Student: Which surface of the target, a 3-hydroxyacyl-ACP dehydratase from an unclassified Sulfurovum, does this nanobody cover?

Target: MKHLTKGLYTVRVIDESSWEVRLTDETHPIFKAHFESNPLLPAFLQIDILGELLGKNLQKISRSKFKLPILPNDLVLYRVVKKVDSDYSVKIFKDGKVASEIKVVYA

Starting nanobody: QVQLVESGGGLVQAGGSLRLSCAASGSSLSLYNTGWYRQAPGKQRELVAAILTNGLTGYADSVKGRFTLSRDNAKNTVYLQMNSLKPEDTAVYYCNVKGRDDYWGQGTQVTVSS

The two are predicted to dock like this:
């Protein structure tokens, strides 16, 4: 997991529950390998990055909805809301619009 | 369970530097995302710097370029190097780890005089 995200993104702190994530360029192996002429960030890596931001291991994905593609060089905002116990609700924004909605249980 | 002890705070003139330390016991810091927070009187506590388990560091805009966070796994310690200090950096600084439970240090006072 962590090897797939190596070099894939950098982070900026917004607040304790929000991070700005900058995706690397299209030369990264993930972008070169996953799509022929239209590279995008796979859903499972969006979730892997989330786990790294939270410092937690994924136990379960209870719901996910992917509305806009996340591309090389994109700047996105991860906004996280802790629900009860280990339940988290996450929205990932691109240009002010929701690109992904993810509900997960972490350990 | 993790215990955290901050040190290195003090009084410094604007433009000066301080290095804060957060020494951990009870578990390895390499297993946790670690953050430095600060709270000035009458203000909300804010996260200013974080280091992820994968080694990535992130900074709030207010400190980016002036503060550098590092981790020494052998000493189980996280450092916050604060350069070009400004009076608005005056606050109590806390280190924090996010595990199953949140762990906080007692805080160390940083006072920057003009």
């Amino acid at each position: 997991m962590k090897h797939l995200t190596k070099g894939l993104y950098t982070v900026r702190v917004i607040d304790e529950s929000s991070w700005e994530v900058r995706l690397t360029d299209e030369t990264h192996p993930i972008f070169k390998a996953h799509f022929e002429s239209n590279p995008l960030l796979p859903a499972f890596l969006q979730i892997d990055i989330l786990g790294e931001l939270l410092g937690k291991n994924l136990q379960k994905i209870s719901r996910s909805k992917f509305k806009l593609p996340i591309l090389p060089n994109d700047l996105v905002l991860y906004r996280v809301v802790k629900k009860v116990d280990s339940d988290y609700s996450v929205k990932i924004f691109k240009d002010g619009k929701v690109a992904s909605e993810i509900k997960v249980v972490y350990a | 369970q993790v215990q955290l002890v901050e040190s290195g705070g003090g009084l410094v003139q604007a433009g000066g530097s301080l290095r804060l330390s957060c020494a951990a016991s009870g578990s390895s810091l390499s297993l946790y995302n670690t953050g430095w927070y600060r709270q000035a009187p009458g203000k909300q506590r804010e996260l200013v710097a974080a280091i992820l388990t994968n080694g990535l560091t992130g900074y709030a805009d207010s400190v980016k370029g002036r503060f550098t966070l590092s981790r020494d796994n052998a000493k189980n310690t996280v450092y916050l190097q604060m350069n070009s200090l400004k009076p608005e950096d005056t606050a109590v600084y806390y280190c924090n780890v996010k595990g199953r439970d949140d762990y906080w240090g007692q805080g160390t006072q940083v006072t920057v005089s003009s």

Tutor: It covers target strand residues Tyr9, Arg12 and Val13, helical Glu52 and Leu53, and loop residues Glu16 and Lys56. Numbering is sequential along each chain, without an antibody scheme. Every structure and binding effect here comes from computation, not experiment.

Student: The binder's Asn33, in CDR1, hydrogen-bonds to the backbone of target Glu52 and Leu53, and Gly99, in CDR3, uses its backbone to bond to target Lys56. What about Asn33 to Thr with Gly99 to Lys?

Tutor: Predicted affinity falls sharply, and no reliable pose emerges. A lysine might repel target Lys56, but either swap could be responsible.

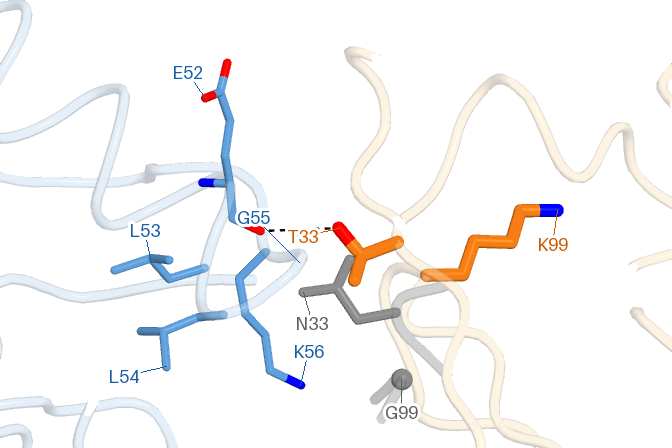
Asn33 to Thr and Gly99 to Lys near target Glu52, Leu53 and Lys56, with old side chains gray, new ones orange and target residues blue. Only one of the repeated predictions is pictured each time, with dashes for its possible hydrogen bonds; a bond that most other predictions lack is treated as absent in the text.

Student: And Asn33 to Arg alone, replacing the same backbone-bonding residue?

Tutor: That is predicted to bind more tightly and becomes the running best. Arginine keeps the bond to target Leu53 and rests against Gly55, so its length probably helps. Binder Leu52 also gains packing on target Glu52, and binder Asp102 a salt bridge to target Lys56.

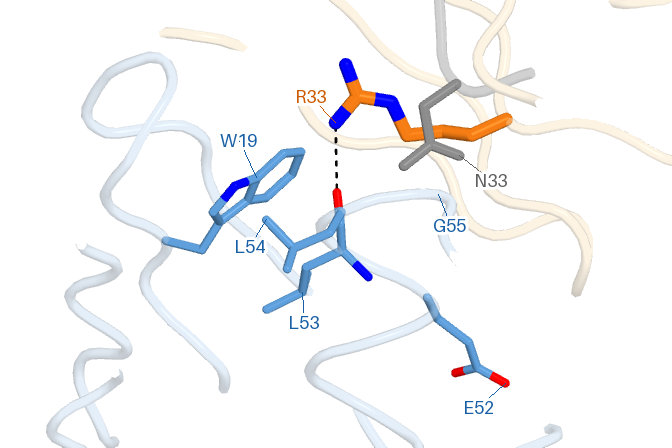
Asn33 to Arg near target Leu53 and Gly55.

Student: Binder Leu52, in CDR2, lies against target Tyr9, Glu52 and Leu53. Suppose Leu52 to Thr comes with Gly99 to Tyr, at the backbone contact with target Lys56.

Tutor: Expect a much weaker binder, with no dependable placement. Threonine offers less nonpolar surface, and tyrosine may restrict the loop, though their effects can't be separated.

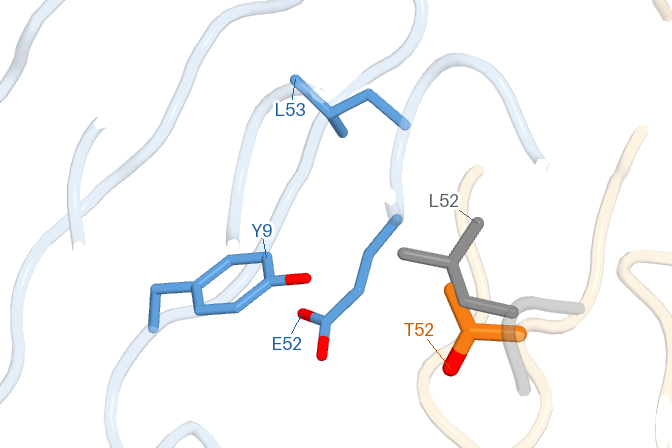
Leu52 to Thr near target Tyr9, Glu52 and Leu53.

Student: What about Leu52 to Ile in that same patch, plus Arg100 to Tyr, where CDR3 only grazes target Lys56?

Tutor: The pair is predicted to be very damaging, leaving the pose uncertain. Isoleucine branches closer to the backbone and may fit poorly, but Tyr100 could also be the cause.

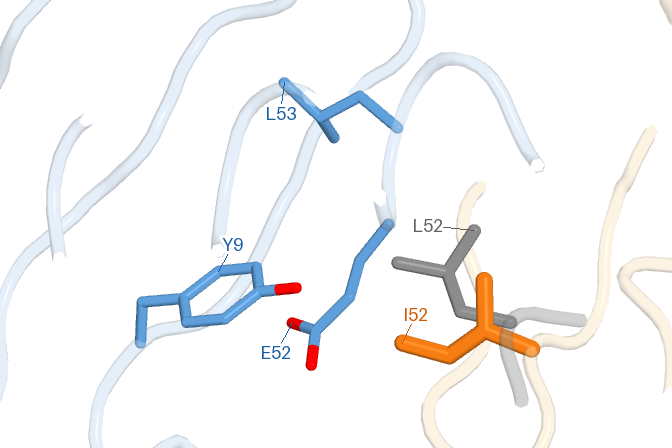
Leu52 to Ile near target Tyr9, Glu52 and Leu53.

Student: Gly58, in CDR2, hardly meets target Val11 and Val13. How does Gly58 to Gln fare?

Tutor: It is predicted to bind far more weakly, with no convincing pose. This swap stands alone, suggesting that a side chain lacks room here or that the backbone needs glycine's flexibility.

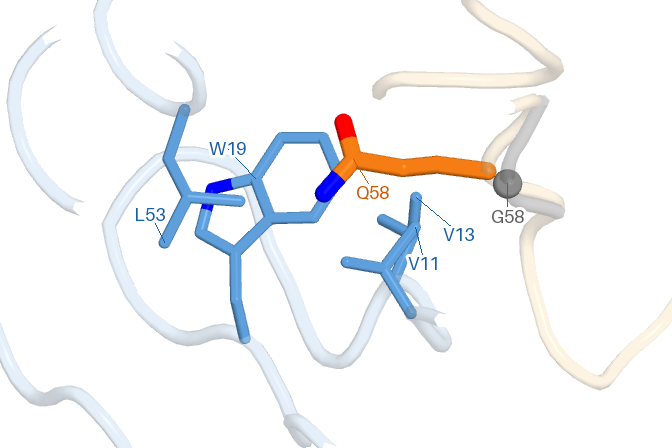
Gly58 to Gln near target Val11, Val13 and Trp19.

Student: In CDR2, Leu56 rests on target Tyr9, Thr10 and Val11, while Thr57 brushes Val11. What do Leu56 to Val and Thr57 to Pro do?

Tutor: Predicted affinity rises, and both join the running best. Valine still covers target Tyr9 and Val11, while proline remains peripheral. New hydrogen bonds link binder Tyr37 to target Glu16 and binder Asn54 to target Thr5, so the pair may help the nanobody settle differently.

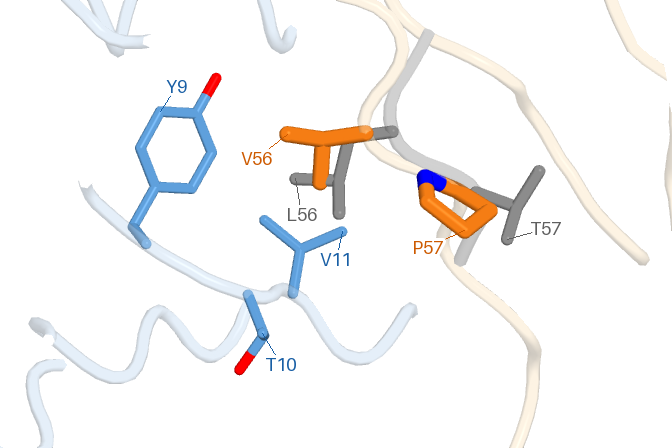
Leu56 to Val and Thr57 to Pro near target Tyr9, Thr10 and Val11.

Student: Take Val56 to Tyr, on target Tyr9 and Val11, with Lys98 to Trp, where CDR3 forms a salt bridge to target Glu16.

Tutor: This variant is expected to be a far weaker binder, and its placement is unresolved. Either ring could crowd the interface, and tryptophan also removes a positive charge.

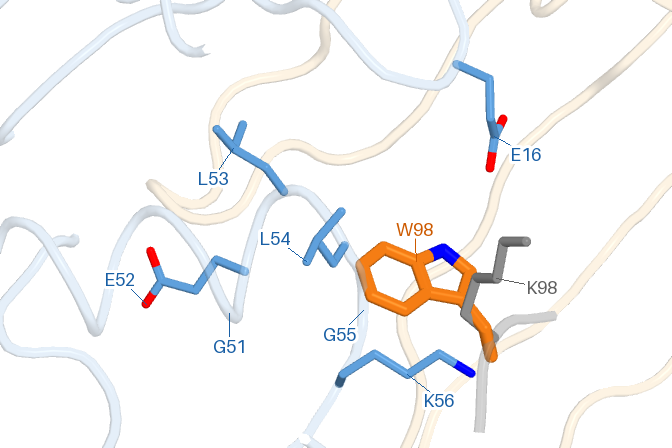
Lys98 to Trp near target Glu16, Leu54 and Lys56.

Student: What if that salt-bridging Lys98 goes to Arg alone?

Tutor: It is predicted to be harmless, without improving on the running best, so lysine stays. Arginine trades the salt bridge for a backbone hydrogen bond to target Leu54 and contact with Gly55, while approaching the positive Lys56. Gains and losses plausibly cancel.

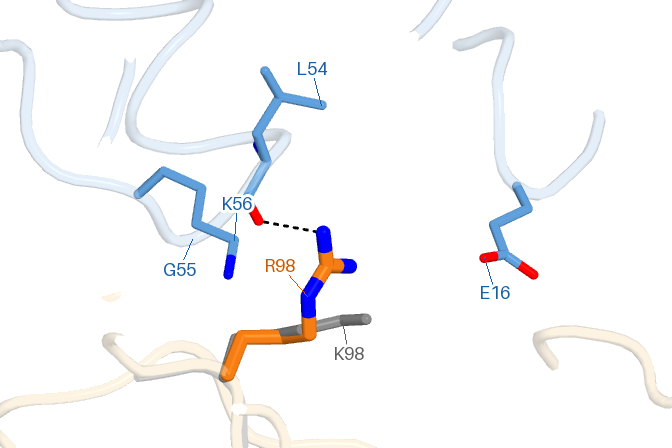
Lys98 to Arg near target Glu16, Leu54, Gly55 and Lys56.

Student: How about Gly58 to Val, skimming target Val11 and Val13, with Asp102 to Glu, at CDR3's salt bridge to target Lys56?

Tutor: Predicted affinity drops steeply, with no trustworthy pose. Glutamate preserves the charge, so the earlier glutamine result makes losing Gly58 the likelier cause.

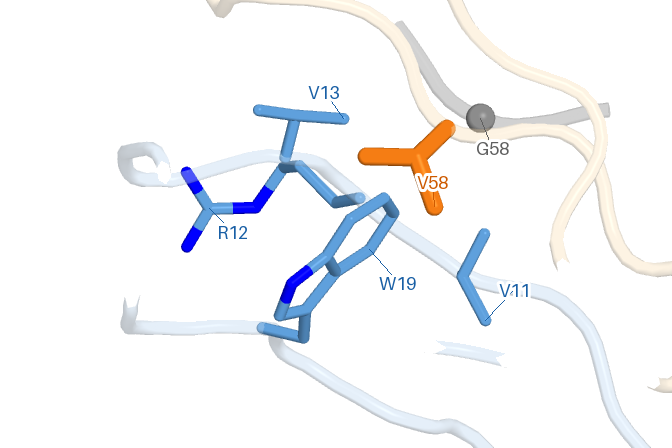
Gly58 to Val near target Val11, Val13 and Trp19.

Student: In CDR2, Ala50 just reaches target Trp19, and Pro57 just reaches target Val11. What of Ala50 to Val with Pro57 to Ile?

Tutor: Together they are predicted to be advantageous, and the running best takes both. Valine now packs against target Trp19, isoleucine stays marginal, and binder Arg33 gains a salt bridge to target Glu16. Filling space beside the indole ring is a plausible reason, though neither swap is isolated.

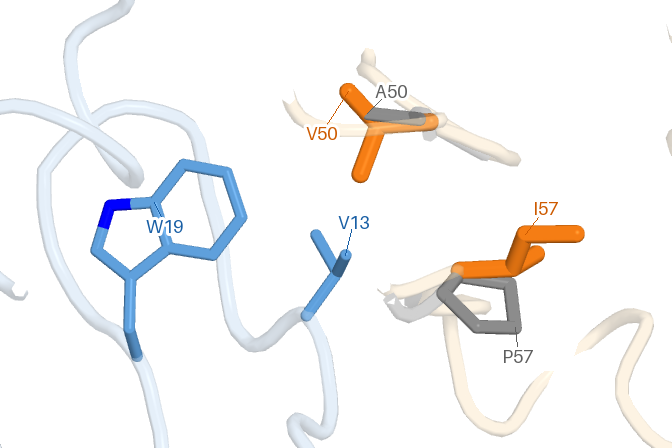
Ala50 to Val and Pro57 to Ile, with target Val13 and Trp19.

Student: Binder Asn54, in CDR2, hydrogen-bonds to target Thr5, Tyr9 and Glu52. What happens with Asn54 to Gly plus Gly58 to Tyr, beside target Val11 and Val13?

Tutor: It is predicted to bind much more weakly, and no pose is credible. Losing the amide and crowding position 58 could each explain that.

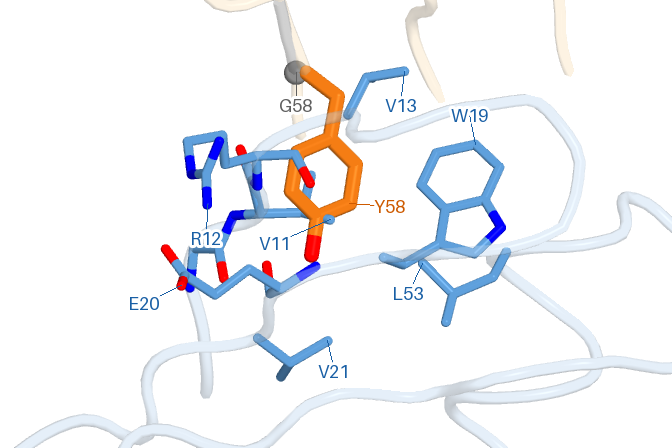
Gly58 to Tyr near target Val11, Val13 and Trp19.

Student: Binder Arg33 touches target Glu16, Leu53 and Gly55. Consider Arg33 to His with Asn54 to Thr, in that hydrogen-bond network.

Tutor: The combination is predicted to be very harmful, with no secure pose. Both side chains are shorter and may miss their partners, and histidine is mostly uncharged.

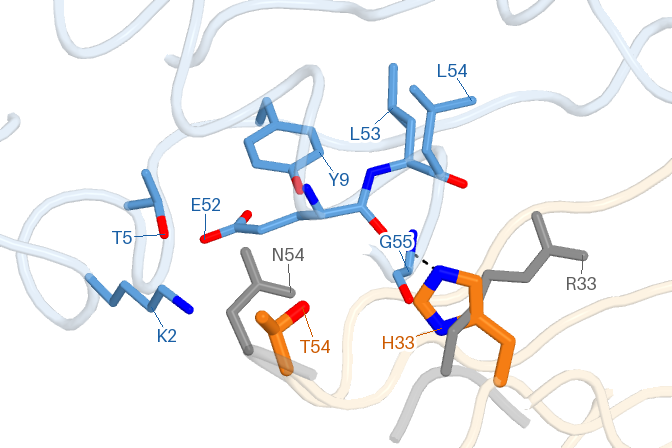
Arg33 to His and Asn54 to Thr near target Thr5, Tyr9, Glu52 and Leu53.

Student: Tyr59, in CDR2, bonds backbone to backbone with target Val13. What about Tyr59 to Phe with Lys98 to Arg, at the bridge to target Glu16?

Tutor: Predicted affinity is essentially unchanged, and neither is kept. Phenylalanine retains the backbone bond. Arg98 holds the bridge and adds contacts with target Leu54, Gly55 and Lys56, and binder Asn54 touches target His3. Binder Arg33 loses its own bridge, perhaps offsetting those gains.

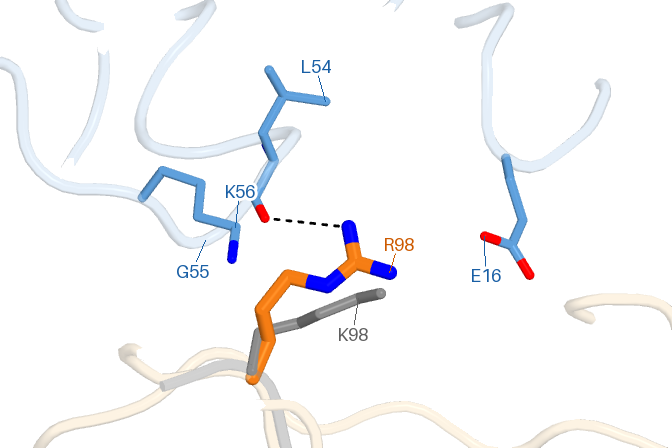
Lys98 to Arg near target Glu16, Leu54, Gly55 and Lys56.

Student: And Tyr59 to Met, at the same link to target Val13?

Tutor: That is predicted to be tolerated, with no real gain, so tyrosine stays. The bond persists, presumably because it needs no particular side chain.

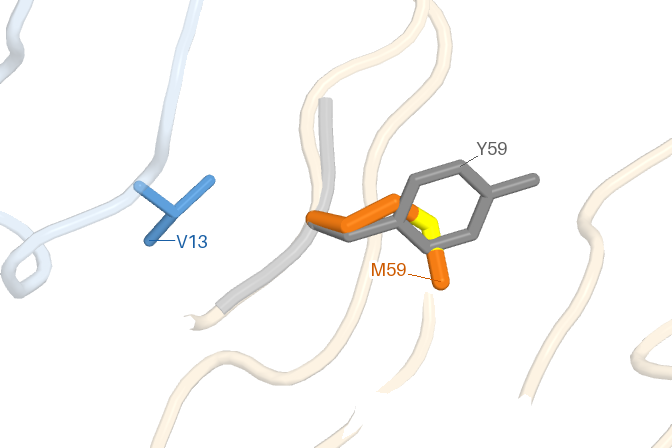
Tyr59 to Met near target Val13.

Student: Suppose we pair Leu52 to Lys, against target Tyr9, Glu52 and Leu53, with Asn54 to Ser, which replaces the partner of target Thr5, Tyr9 and Glu52.

Tutor: A far weaker binder is expected, with no clear placement. Although target Glu52 is acidic, lysine may suit this partly nonpolar patch badly, and serine may fall short of asparagine's partners.

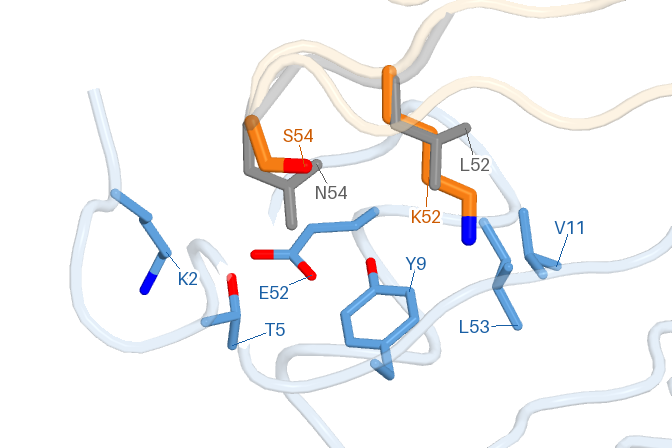
Leu52 to Lys and Asn54 to Ser near target Thr5, Tyr9, Glu52 and Leu53.

Student: What about Lys98 to Val, at the bridge to target Glu16, and Arg100 to Trp, in light contact with target Lys56?

Tutor: Predicted affinity falls a long way. Valine lies against target Gly55 and Lys56, and tryptophan remains peripheral. Target Glu16 loses its bridges to binder positions 98 and 33 and its hydrogen bond to binder Tyr37, and that combined loss probably matters.

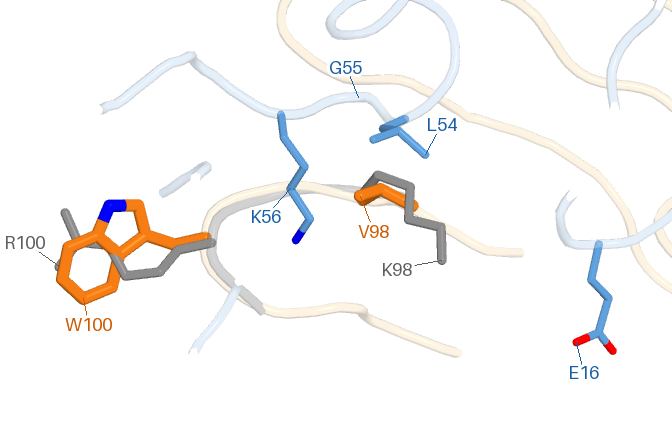
Lys98 to Val and Arg100 to Trp near target Glu16, Gly55 and Lys56.

Student: And Leu52 to Trp, against target Tyr9, Glu52 and Leu53, with Lys98 to Arg, opposite target Glu16?

Tutor: It is predicted to bind far more weakly, without a reliable pose. Arg98 appears harmless in earlier variants, so tryptophan's bulk is the main suspect.

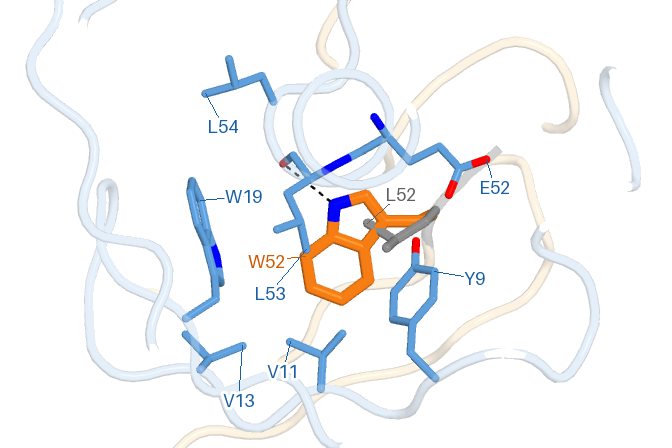
Leu52 to Trp near target Tyr9, Glu52 and Leu53.

Student: Which design is best overall?

Tutor: The one carrying Arg33, Val50, Val56 and Ile57. It is predicted to bind far more tightly than the start, with a confidently modelled interface.

Final nanobody: QVQLVESGGGLVQAGGSLRLSCAASGSSLSLYRTGWYRQAPGKQRELVAVILTNGVIGYADSVKGRFTLSRDNAKNTVYLQMNSLKPEDTAVYYCNVKGRDDYWGQGTQVTVSS

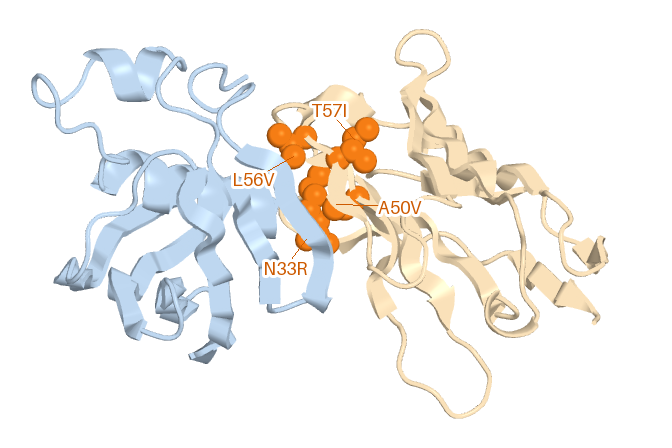
The final complex, with target pale blue, binder pale orange and changed side chains as orange spheres.

Student: So what does this target want from a binder?

Tutor: The predictions favor moderate nonpolar side chains over the target's strands and neighboring helix: binder Leu47 and Val50 at Trp19, Leu52 at Tyr9 and Leu53, and Val56 at Tyr9 and Val11. Around target Glu16, they favor binder Arg33, Tyr37 and a long positive side chain at 98. Binder Asn54 bonds to target Thr5, Tyr9 and Glu52, and binder Asp61 pairs with target Arg12, though Leu47, Tyr37 and Asp61 are never varied. Binder positions 59 and 99 contribute through their backbones, and 59 accepts Phe or Met.

Above all, the predictions argue against a side chain at binder position 58. They also discourage replacing binder Leu52, Asn54 or Gly99, or removing the charge at 98, though that evidence comes from paired swaps.